# A helical minibinder against RimM

A single phenylalanine was the only aromatic residue at the binding site on ribosome maturation factor RimM from a Thermoleophilaceae bacterium. It lay beside strands bearing leucines and a proline, bordered by polar and acidic loops. All structures and binding effects described here were predicted by computer, not measured.

Target sequence: MPTQGRLVTAGRVGRPHGLDGSFKVERPEHALTIGTAVEVAGIERLVERRAGTAERPLVRLDGVGDRAGAEALRGELLLVRDAEAPANQAKEWLAADLEGCLVAGLGRVRRVVGAPSCDLLELEDGTLVPMISDAVVSIDLAERRIEVDRRFLGLEEEPG

Starting binder: SLAELRERVRRENIEEILRLLREYRESGGPSRALREELRRAFRRYNREMRELDDLIAEEEAAQ

In silico complex, binder last:
Amino acid sequence: MPTQGRLVTAGRVGRPHGLDGSFKVERPEHALTIGTAVEVAGIERLVERRAGTAERPLVRLDGVGDRAGAEALRGELLLVRDAEAPANQAKEWLAADLEGCLVAGLGRVRRVVGAPSCDLLELEDGTLVPMISDAVVSIDLAERRIEVDRRFLGLEEEPG
Amino acid sequence: SLAELRERVRRENIEEILRLLREYRESGGPSRALREELRRAFRRYNREMRELDDLIAEEEAAQ
């Protein structure tokens, strides 16, 4: 029963489609491929059917096998677990959320460079950290803490 | 001045790093060569900024 990763919005349940429990996804923000675990109305379900386009997805969730079931969920948020992805440039991070975070072993973020894409973190001492998975190991906004791969950044030198 | 030089060097390095990061994102998956170019660019930035900061500190101490 572990909560692995935090829940993020993948879209909202829209109108039912057909009779098999399928529904349109409003404001989609996730691919919702078959097998994706989605929390809706407090219950975790798996995507069993994925159709439509990226802009107009149709999905069916396990345990929601008829139109009445899909209608009962209409308006509910579809939440998916983010697998603890470090900075996703597509948009999990705002510059204001990152400013002030402590980068372990290096210092606090003074500002973000390359906005609006949030390409680089500038630390208080001028050190730059690129917002890419090769450099950023994890971001925890609740703890205001960022972990980085210092070897990738060239900030660790071998003794002597 | 050293402060003006520092800012110019910082800006030039950041411009190069941002260009490489754009390539990184547009590639859909960075090549080993691009990853190494990025690593070298960050190491150069860190070295040059440290050197300039040291020179500025020496100049200030001499006053």
């Amino acid at each position: 029963m572990p909560t692995q990763g935090r829940l993020v919005t993948a879209g909202r349940v829209g109108r039912p489609h057909g009779l098999d429990g399928s529904f349109k996804v409003e404001r989609p923000e996730h691919a919702l491929t078959i097998g994706t675990a989605v929390e809706v109305a407090g219950i975790e379900r798996l995507v069993e059917r994925r159709a439509g386009t990226a802009e107009r997805p149709l999905v069916r969730l396990d345990g929601v096998g008829d139109r009445a079931g899909a209608e009962a969920l209409r308006g509910e948020l579809l939440l998916v677990r983010d697998a603890e992805a470090p900075a996703n440039q597509a948009k999990e991070w705002l510059a204001a959320d990152l400013e002030g975070c402590l980068v372990a072993g290096l210092g606090r973020v003074r500002r973000v460079v390359g906005a609006p894409s949030c390409d680089l973190l500038e630390l208080e001492d001028g050190t730059l950290v690129p917002m890419i998975s090769d450099a950023v190991v994890s971001i925890d906004l609740a703890e205001r803490r960022i972990e980085v791969d210092r070897r990738f950044l060239g900030l660790e030198e071998e003794p002597g | 001045s050293l402060a003006e030089l520092r800012e110019r060097v910082r800006r030039e390095n950041i411009e190069e790093i941002l260009r490489l990061l754009r390539e990184y994102r547009e590639s859909g998956g960075p090549s080993r060569a691009l990853r190494e170019e990025l690593r070298r660019a960050f190491r150069r930035y860190n070295r040059e900024m440290r050197e300039l900061d040291d020179l500025i500190a020496e100049e200030e101490a001499a006053q």

The binder had 63 residues and faced RimM with two helices. Below, residues numbered above 100 belong to the target, and all others to the binder.

## The hydrophobic center and the G126 edge

In round 1, F42Y/R43V/Y45F scored below the starting design. On helix 2, F42 had rested against L120, L128 and P130, R43 against G154, and Y45 had hydrogen-bonded to the G126 backbone. The variant could not be placed reliably, although adding a hydroxyl in a nonpolar spot and removing one from a polar spot were plausible liabilities.

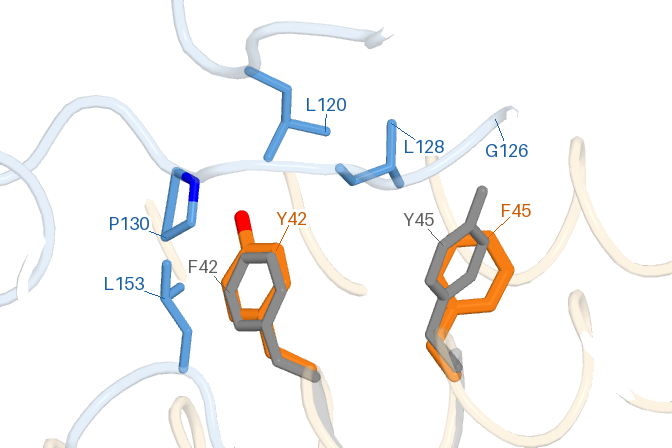
F42Y and Y45F near target L120, G126, L128 and P130, with old side chains gray, new ones orange and target residues blue. Throughout, dashed lines are the polar contacts of just the one model drawn; the text goes by what most predictions agree on, which may be fewer bonds.

Round 2 tried R10Y/L38W/Y45I, which also came out behind in the prediction. On helix 1, Y10 replaced a salt bridge to E122 with a hydrogen bond. The bulky W38 reached P130, I132 and F152, but I45 made no lasting contact, and L21 and F42 both left L120. The added packing apparently did not repay these losses.

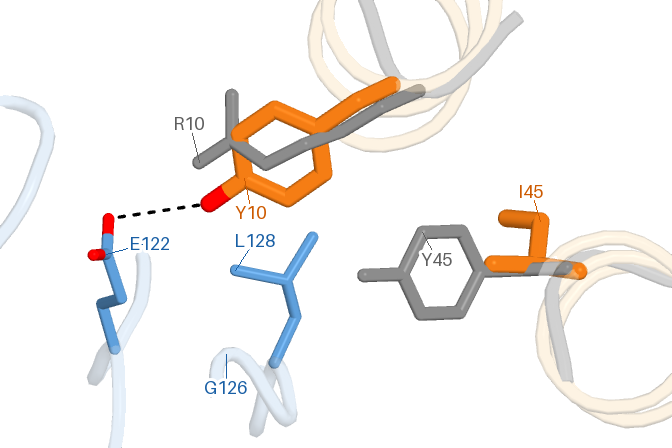
R10Y and Y45I near target E122, G126 and L128, with the old binder overlaid on the new pose.

L21G/R35E/R43L, in round 3, scored far below the starting design and gave no dependable model of the complex. Glycine removed a side chain that had covered D119, L120, P130 and I132, and it tends to weaken helices. E35 put an acid where arginine had paired with D134. Either could have been costly.

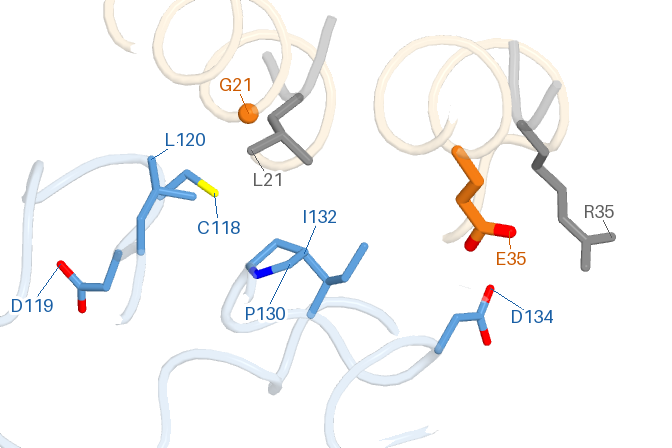
L21G and R35E near target D119, L120, P130, I132 and D134.

Round 4 introduced G29N/Y45N, which scored above the starting design and became the best design so far. Position 29, in the binder's loop, stayed off the target. N45 kept both the G126 backbone bond and the contact with L128. Meanwhile, N46 gained contacts with T127 and the L128 backbone, and M49 met G126. The smaller amide may have let helix 2 settle closer.

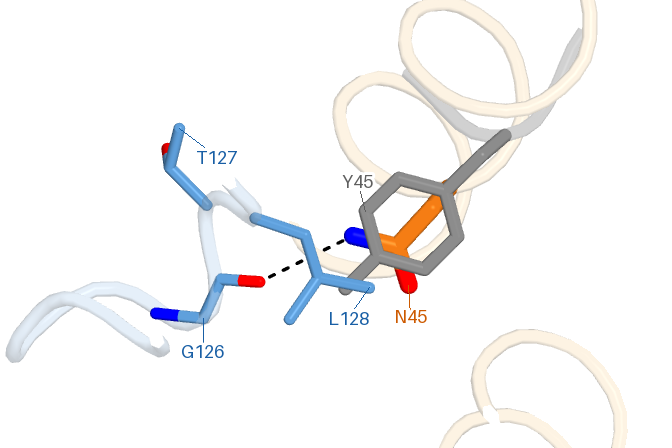
Y45N beside target G126, T127 and L128.

With R11E/N45Y, round 5 came out behind that design in the prediction. Neither residue at position 11 engaged RimM, and the restored tyrosine made the same contacts as asparagine. However, I14 lost V113, and N46 left T127 while bonding to the L153 backbone, suggesting that the larger ring altered how the helices sat.

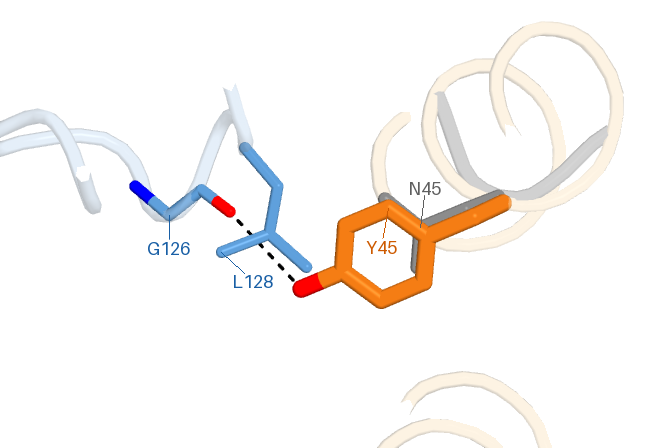
N45Y beside target G126 and L128, with the old binder overlaid on the new pose.

The round 6 pair, N45K/D53K, scored far below the best design so far. K45 held neither G126 nor L128, and M49 also left G126. D53 had only grazed D125, and K53 formed no salt bridge there. A long, flexible lysine seemed a poor substitute for a compact amide against this backbone.

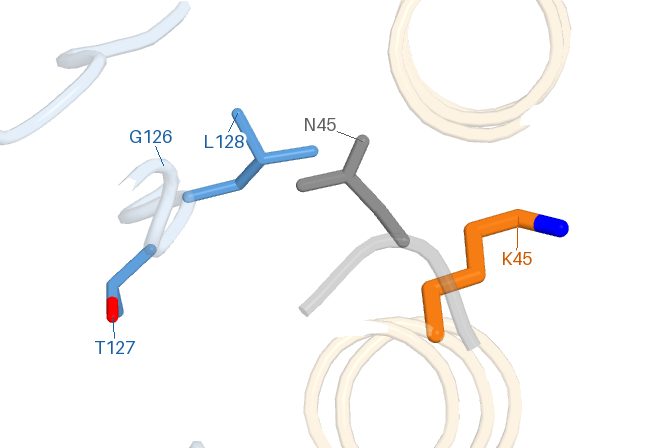
N45K near target G126, T127 and L128.

## Helix 1 and the S117 loop

R6I/R10S/I17L came out far behind in the prediction in round 7. R6 had been marginal to the interface, but R10 had paired with E122 and I17 had leaned on L120. Serine could not supply that salt bridge, though without a trustworthy pose the cause remained open.

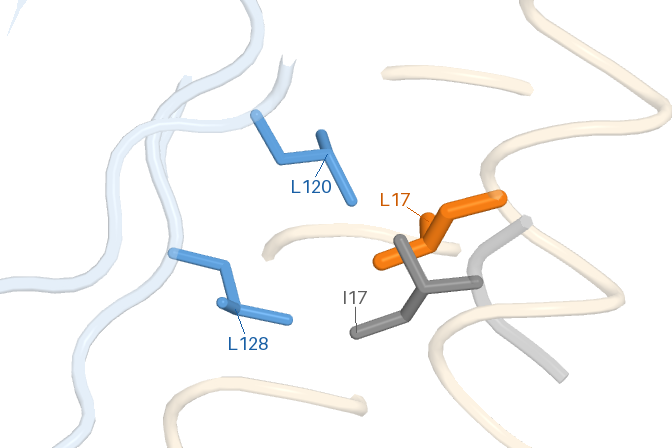
I17L near target L120 and L128.

In round 8, E16R/R22D scored far above the best design so far, and both swaps were kept. Position 16 stayed clear of RimM, whereas D22 made a hydrogen bond to S117 that arginine had not. L18, L21 and R25 stopped packing on D119. L18 now met A115, R25 bonded to the S117 backbone, and Y24 reached F152. A short carboxylate accepting a bond from serine may have anchored this arrangement, although E16R could also have contributed.

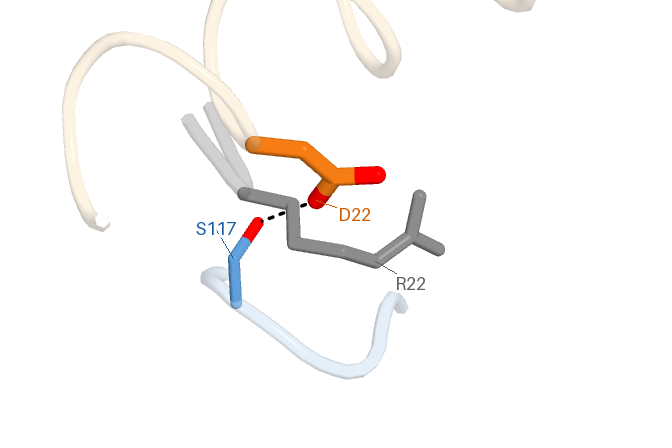
R22D beside target S117.

Round 9 tested R39L/M49I, which scored far below the new best design. On helix 2, L39 kept F152 but lost G154, while I49 still touched G126. The larger differences lay on helix 1, where the D22–S117 bond and the L18–A115 and Y24–F152 contacts disappeared. A new R25–D119 salt bridge apparently did not compensate.

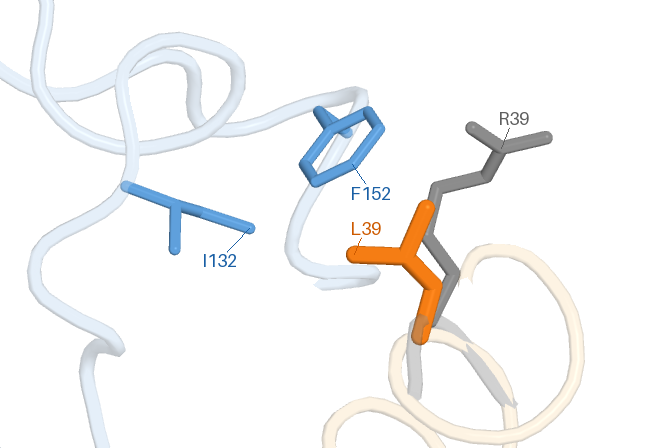
R39L near target I132 and F152, with the old binder overlaid on the new pose.

## Packing around P130 and L128

L21F/F42L, in round 10, came out far behind in the prediction. The aromatic F21 traded C118 and L120 for D119 and I132, while the smaller L42 gave up F152 and L153 for L128. Both still touched P130. D22 lost S117 and lay near the like-charged D119. Moving the ring between helices preserved hydrophobicity but seemingly spoiled the fit.

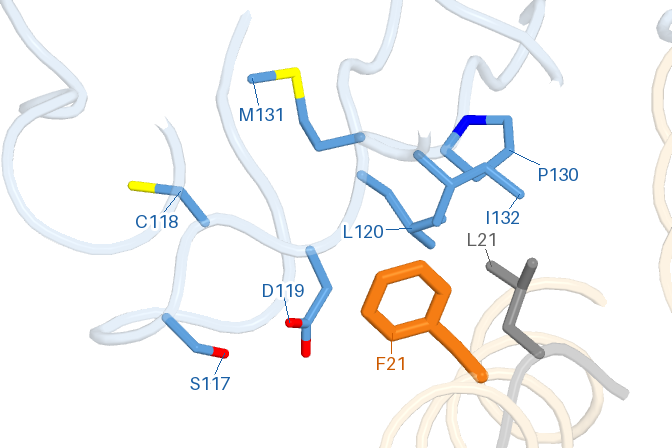
L21F among target C118, D119, L120, P130 and I132.

In round 11, R6Q/L38M/F42A scored below the best design so far. Q6 stayed away from the target. A42 retained only P130, which M38 now reached in addition to F152. The binder shifted, bringing I17 onto L128 and P130 but separating D22 from S117. These movements may have partly filled the space left by the ring.

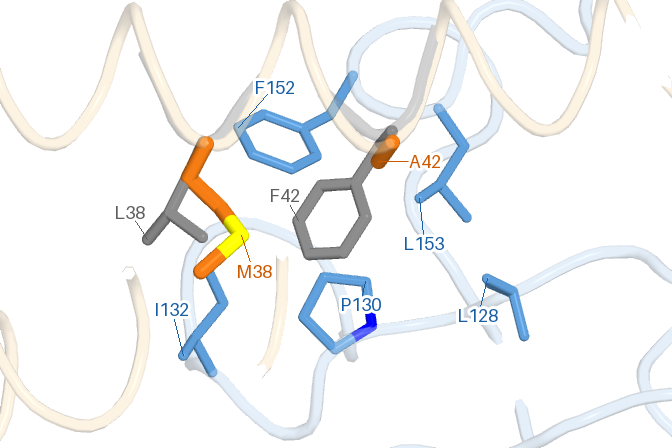
F42A and L38M near target L128, P130, F152 and L153, with the old binder overlaid on the new pose.

Round 12 combined I14L/N45L/M49Q and fell far behind in the prediction. L14 kept L128 but lost V113, and Q49 left G126. L45 still packed on L128, but its nonpolar side chain could not bond to the G126 backbone. R10 picked up a bond there instead, which seemed insufficient.

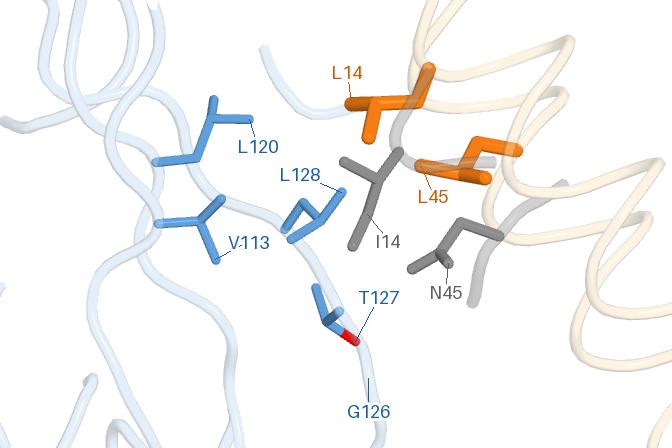
I14L and N45L near target V113, G126 and L128.

I14V/R35H scored below the best design so far in round 13. Valine, one carbon shorter than isoleucine, touched L128 but no longer V113. H35 lay against F152 and gave up the salt bridge to D134. Either loss could have explained the result.

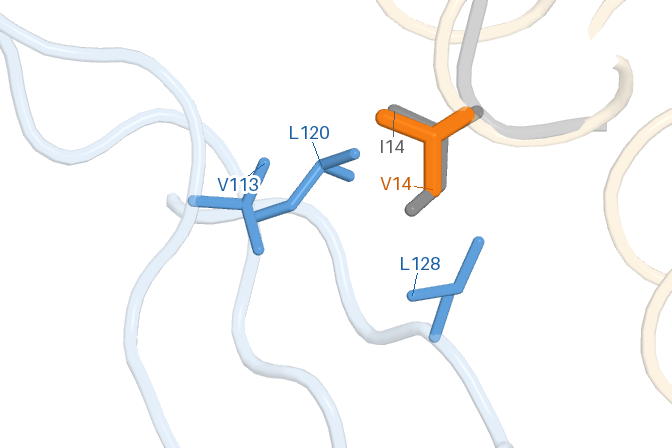
I14V near target V113, L120 and L128.

## The polar rim and the F152 side

Round 14 restored two starting residues with D22R/N45Y and came out far behind in the prediction. R22 lost the bond to S117, while Y45 kept the one to G126. The binder moved, and I14 and L18 left V113 and A115. Because N45Y had cost less in round 5, this hinted that D22 mattered, although the backgrounds differed.

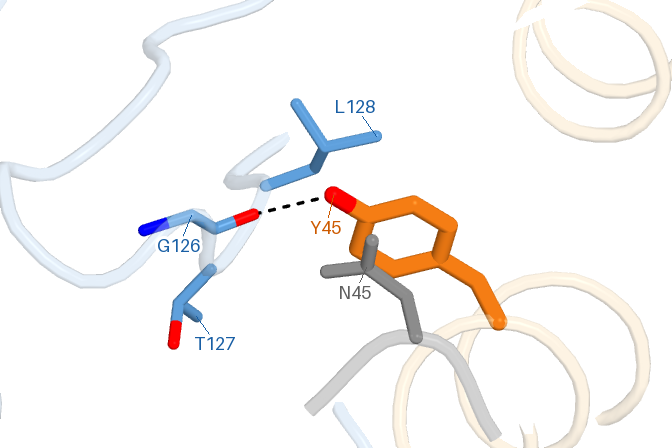
N45Y beside target G126, T127 and L128.

In round 15, R11L/R25M/S27A scored above the best design so far and was carried forward. M25 gave up arginine's bond to the S117 backbone but packed against both S117 and C118, where a flexible, nonpolar chain was a reasonable match. L11 and A27, like their predecessors, stayed off the target. Alanine may have stabilized the helix, but no swap could be credited alone.

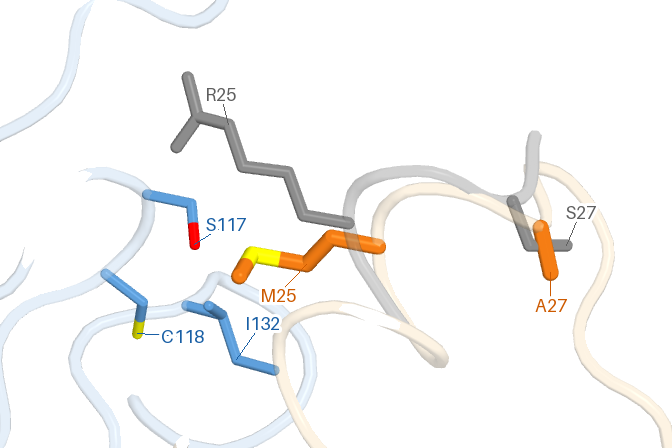
R25M and S27A, with target S117, C118 and I132.

R10P/D22I/Y24N scored far below that design in round 16, and its placement on RimM was uncertain. Proline removed the partner of E122 and probably disturbed helix 1. I22 had no side-chain group to bond with S117. N24 lacked the ring that had spanned I132, D134 and F152 while hydrogen-bonding to D134.

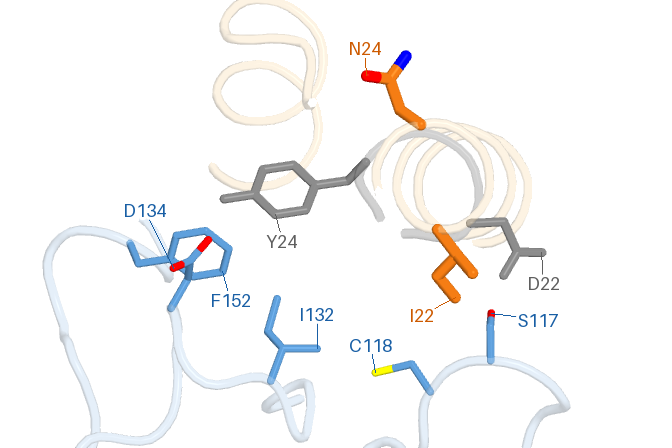
Y24N and D22I near target S117, I132, D134 and F152, with the variant overlaid on the earlier design's pose.

Round 17, with D22L/R39N/M49T, came out far behind in the prediction. L22 merely brushed S117. R39 had bonded to the R151 backbone and lain against G154, but the shorter N39 hardly reached that segment. T49 likewise only skimmed G126. The rim appeared to need both hydrogen bonding and reach.

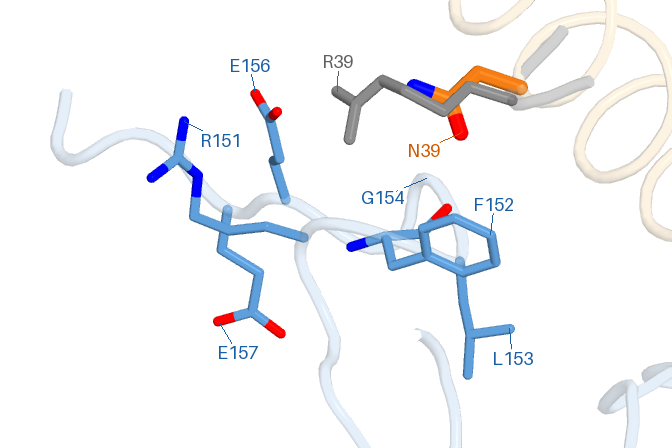
R39N near target R151, F152, L153 and G154.

In round 18, L38Y/F42M scored far below the best design so far. Y38 added P130 to its contact with F152, but M42 left P130, F152 and L153 for L128. An aromatic ring one helical turn away apparently could not stand in for F42.

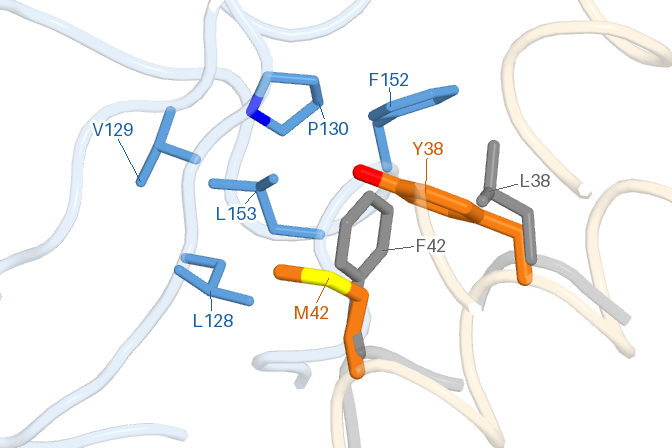
F42M and L38Y near target L128, P130, F152 and L153.

## The assembled interface

The best design overall came from round 15 and carried R11L/E16R/R22D/R25M/S27A/G29N/Y45N. It scored far above the starting design, with a confidently modelled interface.

Final binder: SLAELRERVRLENIERILRLLDEYMEAGNPSRALREELRRAFRRNNREMRELDDLIAEEEAAQ

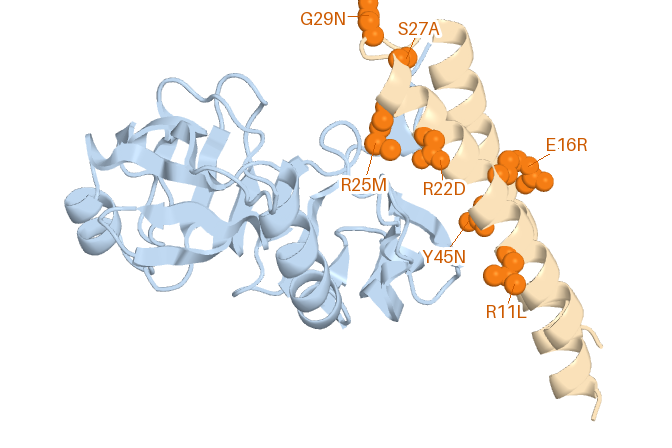
The final complex, with the target pale blue, the binder pale orange and side chains that differ from the start as orange spheres.

Because every round combined swaps, preferences at individual positions remained inferences. The predictions favored a closely fitted hydrophobic center, with aliphatic I14, I17, L18 and L21 covering target V113, A115, L120, L128 and P130. F42 supplied a ring against P130, F152 and L153, while L38 and Y24 also flanked F152.

At the rim, they favored short polar side chains at D22, for S117, and N45, for the G126 backbone. Long arginines suited R10, paired with E122, and R39, reaching the R151 backbone. The Y24 hydroxyl served D134, and methionines at 25 and 49 lay against the S117 and G126 loops.

The predictions disfavored variants that replaced F42, enlarged L38 to an aromatic, reshaped I14 or L21, or placed proline or glycine within helix 1. They also went against those that removed D22 or R39, or put lysine or a nonpolar residue at position 45.